The target was an NHLP leader peptide family natural product from an unclassified Actinomadura.

Target sequence: MPYETEIRDRLIARAMRDHDFRELLLTSAADACQEELGLIPPGCDVRVVADRRDVIHIVVPAQPDGDGP

Starting antibody Fv, with VH and VL each numbered sequentially: VH: EVQLVESGGGLVQPGGSLKLSCAASGFTISDDWLHWVRQASGKGLEWVGRIKSESRNYATAYAASMRGRLTISRDDSKNTAFLQMNSLKSDDTAMYYCVIKNNNALPQWGQGTLVTVSS VL: DIVMTQSPLSLSVTPGEPASISCRSSQSLDDDDKLPNYEWYLQKPGQSPQPLIYLLPYRFSGVPDRFSGSGSGTDFTLKIIRVEAEDAGTYYCMQNYGDQKTFGQGTRLEIK

The two are predicted to dock like this:
Amino acid sequence: MPYETEIRDRLIARAMRDHDFRELLLTSAADACQEELGLIPPGCDVRVVADRRDVIHIVVPAQPDGDGP
Amino acid sequence: EVQLVESGGGLVQPGGSLKLSCAASGFTISDDWLHWVRQASGKGLEWVGRIKSESRNYATAYAASMRGRLTISRDDSKNTAFLQMNSLKSDDTAMYYCVIKNNNALPQWGQGTLVTVSS
Amino acid sequence: DIVMTQSPLSLSVTPGEPASISCRSSQSLDDDDKLPNYEWYLQKPGQSPQPLIYLLPYRFSGVPDRFSGSGSGTDFTLKIIRVEAEDAGTYYCMQNYGDQKTFGQGTRLEIK
Repeated sequence: MPYETEIRDRLIARAMRDHDFRELLLTSAADACQEELGLIPPGCDVRVVADRRDVIHIVVPAQPDGDGP
Repeated sequence: EVQLVESGGGLVQPGGSLKLSCAASGFTISDDWLHWVRQASGKGLEWVGRIKSESRNYATAYAASMRGRLTISRDDSKNTAFLQMNSLKSDDTAMYYCVIKNNNALPQWGQGTLVTVSS
Repeated sequence: DIVMTQSPLSLSVTPGEPASISCRSSQSLDDDDKLPNYEWYLQKPGQSPQPLIYLLPYRFSGVPDRFSGSGSGTDFTLKIIRVEAEDAGTYYCMQNYGDQKTFGQGTRLEIK
């Protein structure tokens, strides 16, 4: 989805300033999306993890695939 | 196919009650908040209320003009939501839609069920 | 309650020409740290409303790229670059800022 970064940044920004929203985002991403955005982002599966000092999170970007000739 | 189908509309006298149903097929509604929207003939859209998911304790909100006369509920095991309307007035005559803003493709609107309040 | 006021209420457009519909809210839809949550819908004659735009610039899947949404604060606009016959119908904006959701009164778009 071409807008993941903007949606992600918005959800994180709300979570940083609103403790109750942070808890909601961590326990129910679907409800947090509906609360902040008014919908669950179309065509997306929103996954949320809490960062910890002793955990390394690695996100491997999707490779763009075209229909080959 | 993903669908919402409203039912339970009909003719009712002023002061009467009516319970509408919204049945979903092709997707599971358990994570979704469900809204009711109505439209009187030849008029604009009016939001009526919504019910949140189980994880939000099915919390409800209603339009101020409808407060005290409506109850929205849901049965996730039947993939269905309900709108109970009481003390109906002639100006409640409208097409009633249910709406889910789901992540499966597009927000889903049902095709509506007509409620007519007339003596 | 937040009142949403659309302008114009009726618009007649020649195919291939642009169209612009304004929606104004009675109070700012921004919080200090929030972007406005508003949506645009099209109701074609005899049909249920269908979604067009969410969260300002985003189109729902399947909505042609000739539709675009913009705005901030109290002023929001839906633009159609080149109107086609299938675009006929009534357009509604909706605010999703608080617990009370409200629609604009609708703008009827007719094709000449």

All structures were predicted, and every effect was obtained by comparing computed interfaces rather than by measurement.

## Mutant 1: VH Asn104

VH p.Asn104Gly removed a CDR-H3 side chain that had no steady contact with the target. Next to the parent sequence, the mutant was predicted to bind about equally well. Its pose was uncertain, but the asparagine appeared dispensable.

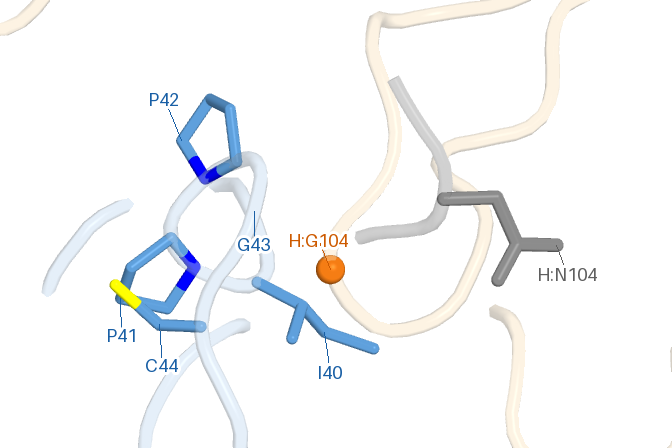
VH p.Asn104Gly overlaid on the parent pose near target Ile40 to Cys44, with the old side chain gray, the new orange and target residues blue. Dashes in these pictures mark polar contacts in a single prediction; only those that persist from model to model count as bonds in the text.

## Mutant 2: VH Asp32 and Arg56

In VH p.Asp32Glu/p.Arg56Phe, the aspartate had grazed target Gln34 and Ile40, while the arginine had lain against target Leu24 and Asp31. The pair reduced predicted binding. No reliable pose emerged, although losing a positive charge beside an acidic surface may have contributed.

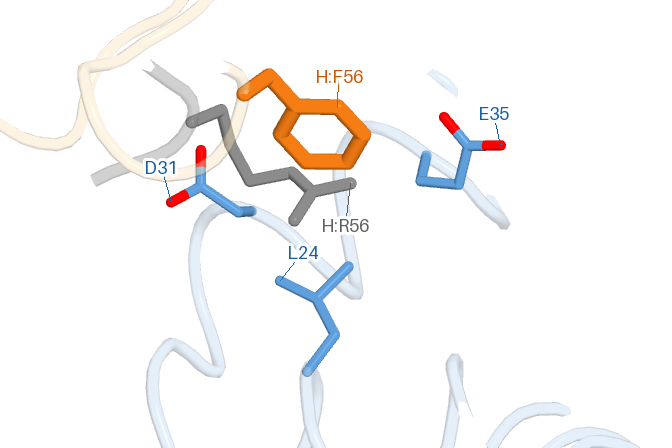
VH p.Arg56Phe with target Leu24, Asp31 and Glu35.

## Mutant 3: VL Tyr54

VL p.Tyr54Gln replaced a framework ring that rested on target Leu39 and Pro42. So edited, the binder was expected to bind less strongly. The complex could not be modelled confidently, but a flexible amide would probably cover these nonpolar residues poorly.

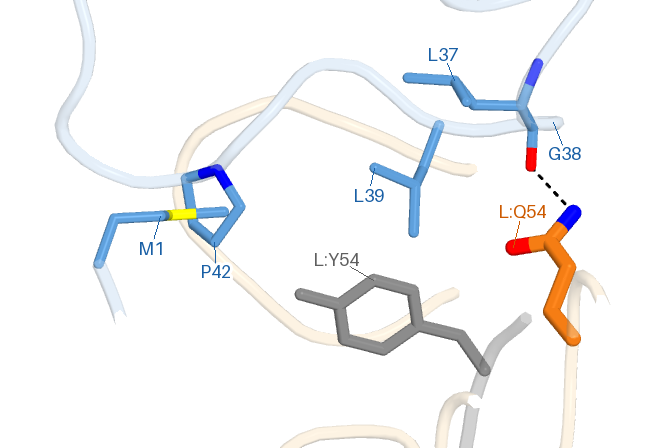
VL p.Tyr54Gln with target Leu37, Leu39 and Pro42.

## Mutant 4: VH Asn103 and VL Leu55

VH p.Asn103Lys/VL p.Leu55Ile altered an asparagine that contacted target Ile40 and hydrogen-bonded, backbone to backbone, with target Gly43, and a leucine that met target Leu37. With both mutations, the binder was expected to bind less tightly. Lacking a dependable structure, the loss could not be assigned to either.

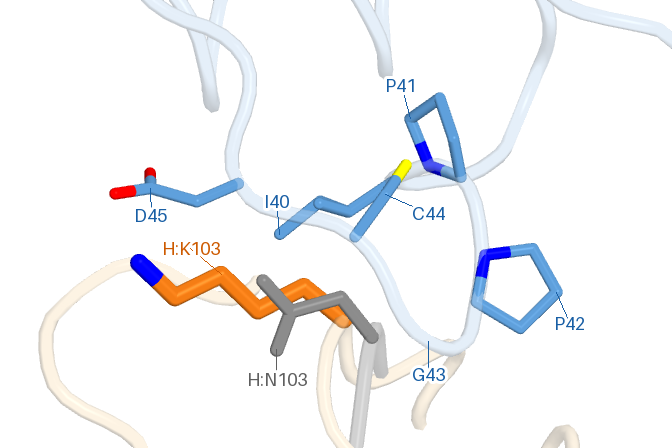
VH p.Asn103Lys with target Ile40 to Asp45.

## Mutant 5: VH Asn102

VH p.Asn102Ser shortened a CDR-H3 residue that only brushed target Ile40. Compared with the parent, predicted binding was about equal. Serine kept the same marginal contact, suggesting that little depended on the amide.

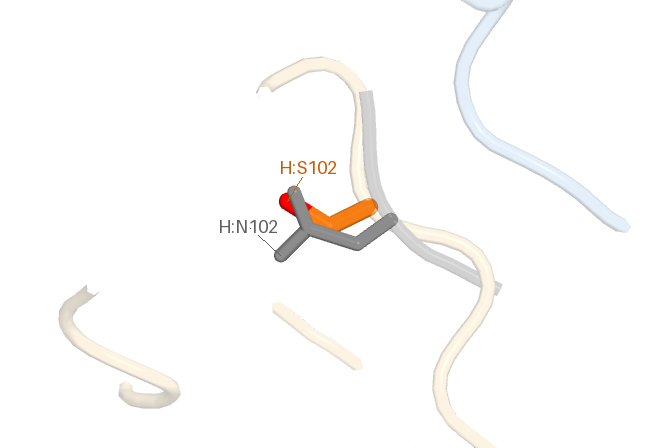
VH p.Asn102Ser, with no target residue near enough to be drawn.

## Mutant 6: VH Trp33 and VL Tyr54

VH p.Trp33Asn/VL p.Tyr54Trp exchanged two aromatics. Trp33 had packed against target Gln34 and Glu35 and hydrogen-bonded to target Asp31 and Gln34; Tyr54 had covered target Leu39 and Pro42. The combination lowered predicted binding. The pose was unresolved, and either the lost VH ring or the enlarged VL ring could have been responsible.

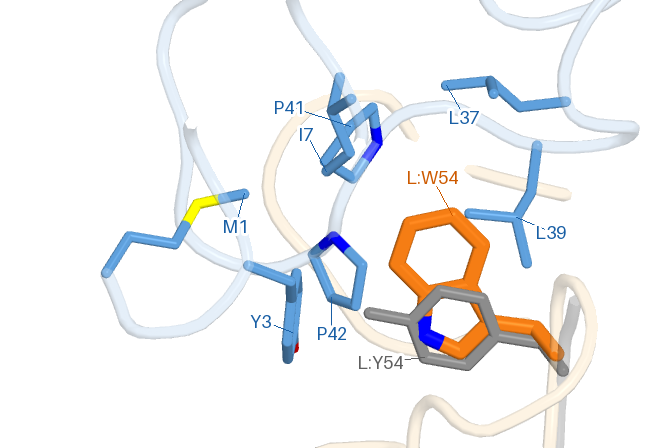
VL p.Tyr54Trp with target Leu37, Leu39 and Pro42.

## Mutant 7: VH Lys101 and VL Asn37

In VH p.Lys101Asn/VL p.Asn37Trp, the lysine had leaned on target Leu39, and the asparagine had hydrogen-bonded to target Arg10 and the Glu36 backbone. This binder was predicted to bind less strongly. No trustworthy pose was obtained, though an indole seemed unlikely to reproduce both bonds of a compact amide.

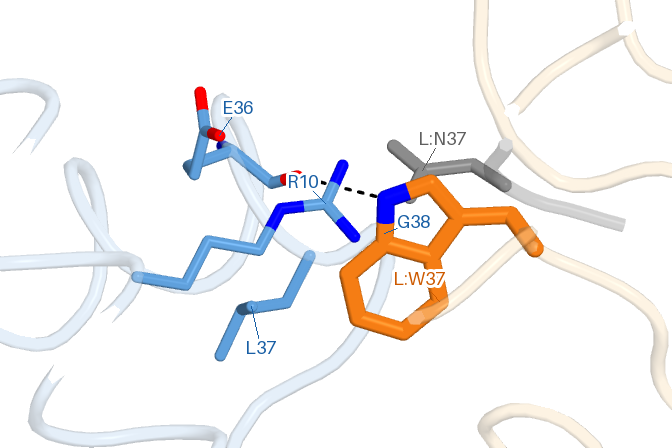
VL p.Asn37Trp with target Arg10 and Glu36 to Gly38.

## Mutant 8: VH Ser55 and Asn102

VH p.Ser55Gln/p.Asn102Val replaced a serine hydrogen-bonded to target Asp31 and the asparagine bordering target Ile40. The mutant was expected to bind about as tightly as its parent. Its contacts remained uncertain, but neither original side chain seemed essential.

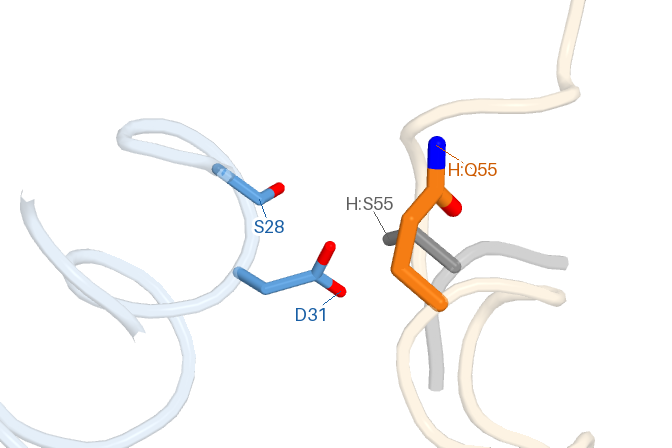
VH p.Ser55Gln with target Ser28 and Asp31.

## Mutant 9: VL Asn37 and Asn96

VL p.Asn37Phe/p.Asn96Asp changed the partner of target Arg10 and Glu36, along with a CDR-L3 residue that skimmed target Leu37 and Gly38. Relative to the parent, it was predicted to bind worse. The model gave no firm placement; phenylalanine's inability to form side-chain hydrogen bonds offered one possible explanation.

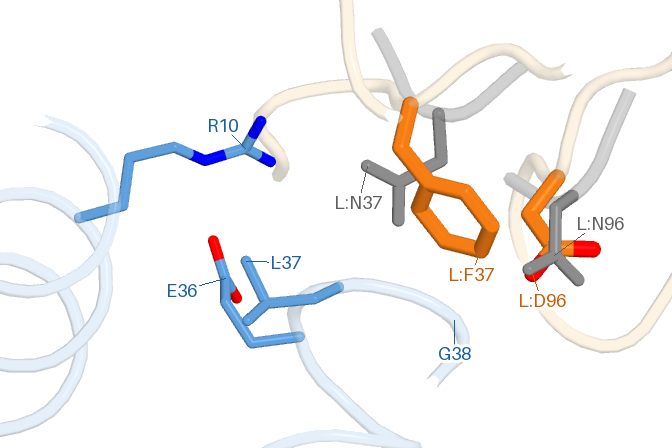
VL p.Asn37Phe/p.Asn96Asp with target Arg10 and Glu36 to Gly38.

## Mutant 10: VH Ser55 and VL Tyr54

VH p.Ser55Phe/VL p.Tyr54Asp removed the hydroxyl bonded to target Asp31 and the ring over target Leu39 and Pro42. Together they weakened predicted binding. The pose was again doubtful, but a charge on that nonpolar patch was plausibly costly, and every Tyr54 mutant had fared worse.

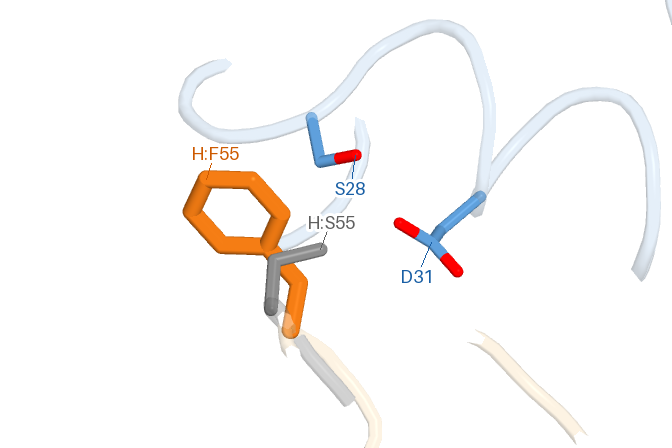
VH p.Ser55Phe with target Ser28 and Asp31.

## Mutant 11: VH Ser55 and VL Asp31

VH p.Ser55Leu/VL p.Asp31Lys altered the serine bonded to target Asp31 and a CDR-L1 aspartate with no stable contact. The resulting binder was predicted to bind more strongly and became the parent sequence. Leu55 packed against target Thr27 and Ser28, while Lys31 touched target Arg10 despite lying near the like charges of target Arg10 and Arg14. Added packing may have outweighed that repulsion, but neither mutation was tested alone.

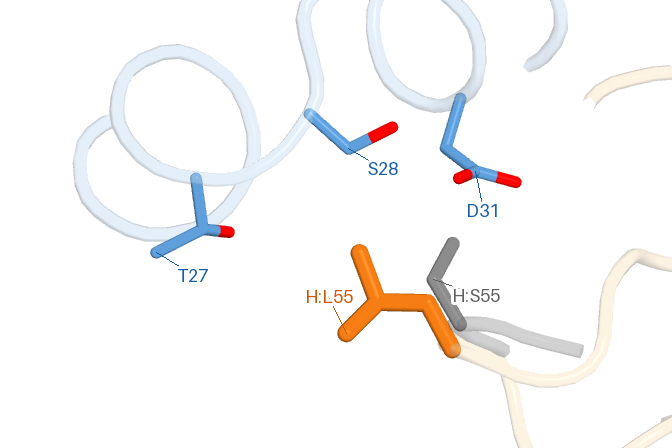
VH p.Ser55Leu with target Thr27, Ser28 and Asp31.

## Mutant 12: VL Tyr58

VL p.Tyr58Ile replaced a CDR-L2 ring lying against target Tyr3. With isoleucine, the binder was expected to bind far more tightly, and this mutant became the parent. Ile58 retained that contact, VL Leu35 gained one with target Tyr3, and VL Asn37 reached target Leu37, while VL Lys31 and Leu35 stopped packing against target Arg10. The smaller hydrophobic side chain probably let neighbouring residues settle more favorably.

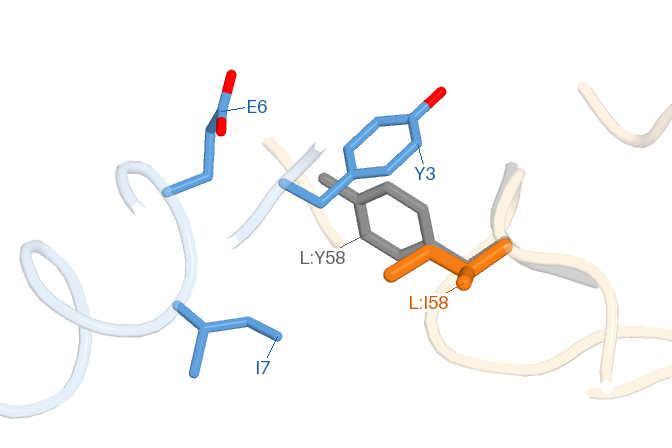
VL p.Tyr58Ile with target Tyr3, Glu6 and Ile7.

## Mutant 13: VH Asp32

VH p.Asp32Phe enlarged a CDR-H1 residue at the fringe of target Gln34 and Ile40. Next to the parent, the mutant was predicted to bind about equally well. The ring packed against target Ile40, but VH Asn103 lost a hydrogen bond to the target Cys44 backbone, perhaps cancelling the gain.

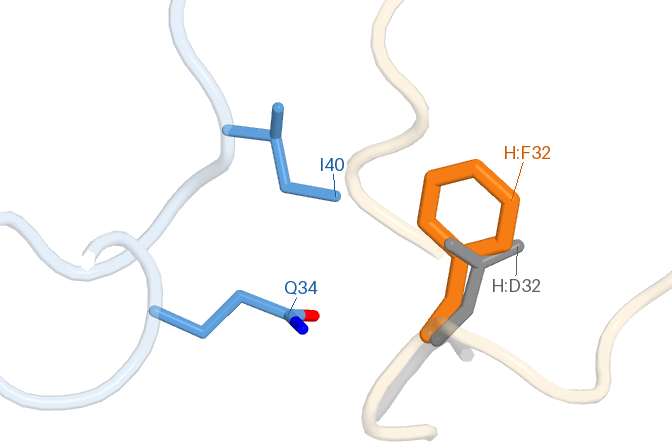
VH p.Asp32Phe with target Gln34 and Ile40.

## Mutant 14: VH Asn102 and Asn103

In VH p.Asn102Gly/p.Asn103Ser, Asn102 had grazed target Ile40 and Pro42, while Asn103 had contacted target Ile40 and bonded to the Gly43 and Cys44 backbones. The pair left predicted binding essentially unchanged. Both new residues made only faint contacts, and VL Asn96 no longer packed against target Gly38. The contacts did not explain why these losses were tolerated.

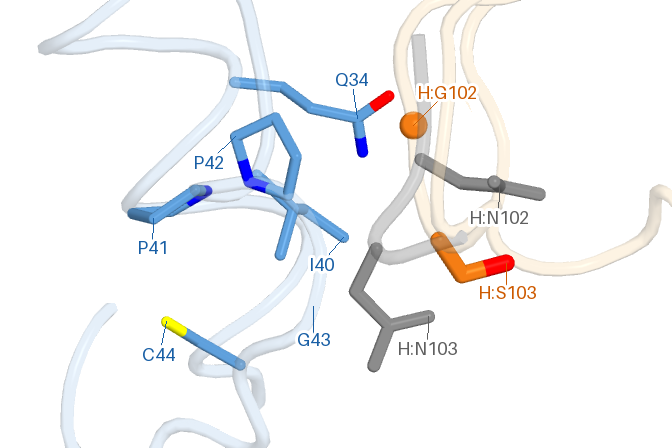
VH p.Asn102Gly/p.Asn103Ser with target Gln34 and Ile40 to Cys44.

## Mutant 15: VH Trp33 and VL Leu35

VH p.Trp33Phe/VL p.Leu35Met changed the indole engaging target Asp31, Gln34 and Glu35, and a leucine that packed against target Tyr3, Glu6 and Ile7 and bonded through its backbone to target Arg10. This binder was predicted to bind far less strongly. Met35 kept those contacts, whereas Phe33 kept the packing and backbone bond but lost the hydrogen bond to target Asp31. That loss was a plausible, unisolated cause, and the penalty arose despite extra VH Leu55 packing and a new salt bridge from VH Arg56 to target Glu35.

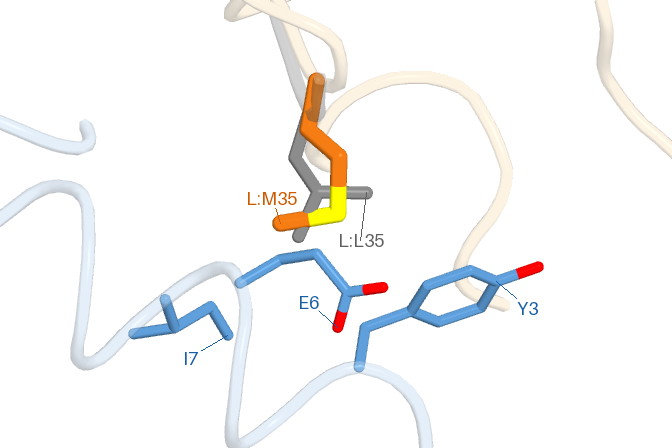
VL p.Leu35Met with target Tyr3, Glu6 and Ile7.

## Mutant 16: VH Asn102 and VL Asn96

In VH p.Asn102Ile/VL p.Asn96His, Asn102 had lightly touched target Ile40 and Pro42, and Asn96 had packed against target Gly38 and hydrogen-bonded to its backbone. The mutant was expected to bind much less tightly. His96 kept the packing without the bond, VH Asn103 lost both bonds to the target backbone, and VH Leu55 left target Thr27. Since position 102 had tolerated other substitutions, histidine was the likelier cause, though this was not established.

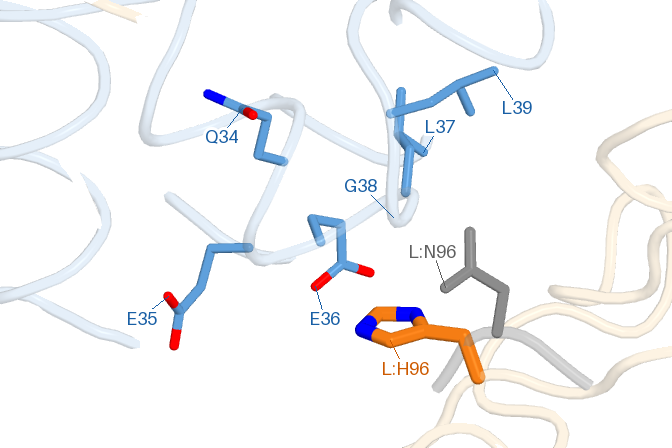
VL p.Asn96His with target Gln34 to Leu39.

## Mutant 17: VH Ala105 and VL Pro57

VH p.Ala105Asp/VL p.Pro57Lys replaced an alanine just reaching target Pro42 and Gly43, and a proline set against target Tyr3. Compared with the parent, the mutant was predicted to bind better, and both mutations were retained. The new residues kept the same contacts, while VH Asn104 gained a backbone-to-backbone hydrogen bond with target Gly43. A small loop adjustment may have helped, but the two contributions could not be separated.

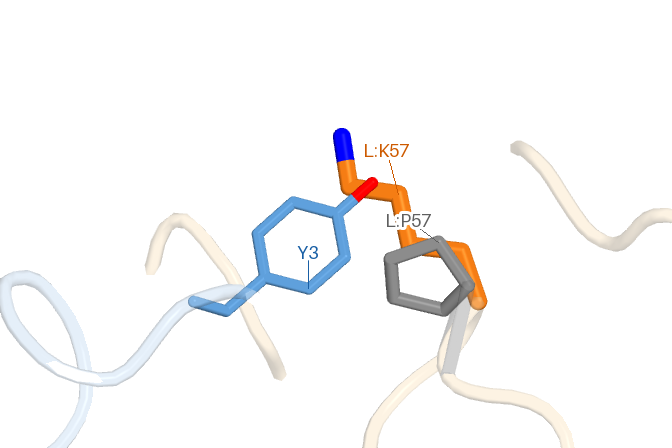
VL p.Pro57Lys with target Tyr3.

## What the predictions favored

The best design combined VH p.Ser55Leu/p.Ala105Asp with VL p.Asp31Lys/p.Pro57Lys/p.Tyr58Ile. It was predicted to bind far better than the starting Fv, with moderate confidence in the modelled interface.

Final sequence: VH: EVQLVESGGGLVQPGGSLKLSCAASGFTISDDWLHWVRQASGKGLEWVGRIKSELRNYATAYAASMRGRLTISRDDSKNTAFLQMNSLKSDDTAMYYCVIKNNNDLPQWGQGTLVTVSS VL: DIVMTQSPLSLSVTPGEPASISCRSSQSLDKDDKLPNYEWYLQKPGQSPQPLIYLLKIRFSGVPDRFSGSGSGTDFTLKIIRVEAEDAGTYYCMQNYGDQKTFGQGTRLEIK

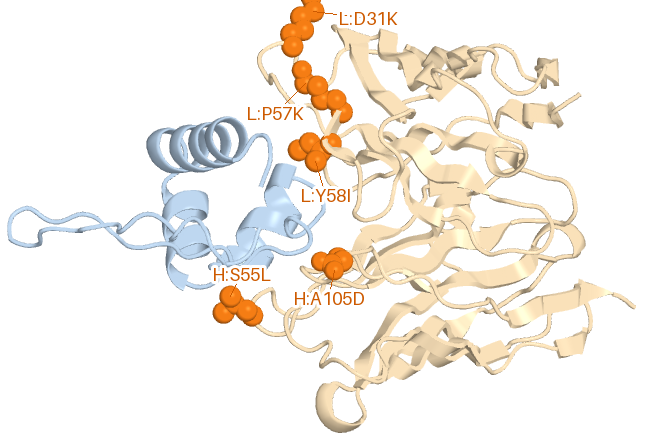
The final complex, with the target pale blue, the binder pale orange and the mutated side chains as orange spheres.

Along the target helix bearing Asp31, Gln34 and Glu35, the predictions favored hydrogen-bond donors and positive charge, supplied by VH Trp33, Ser53, Lys52 and Arg56. Nonpolar target residues were matched by hydrophobic packing: VL Tyr54 and Phe60 over Leu39 and Pro42, VL Leu55 against Ile7 and Leu37, and VL Leu35 and Ile58 beside Tyr3. Isoleucine at VL 58 gave the clearest single gain.

Compact amides at VL 37 and 96 suited the exposed target backbone from Glu36 to Gly38, and VL Asp33 paired with target Arg10. CDR-H3 followed target Ile40 to Cys44 largely through backbone bonds and accepted several smaller side chains. The predictions argued against replacing VL Tyr54 and, on the weaker evidence of paired mutations, against removing the VH Trp33 indole or placing rings at VL 37 and 96.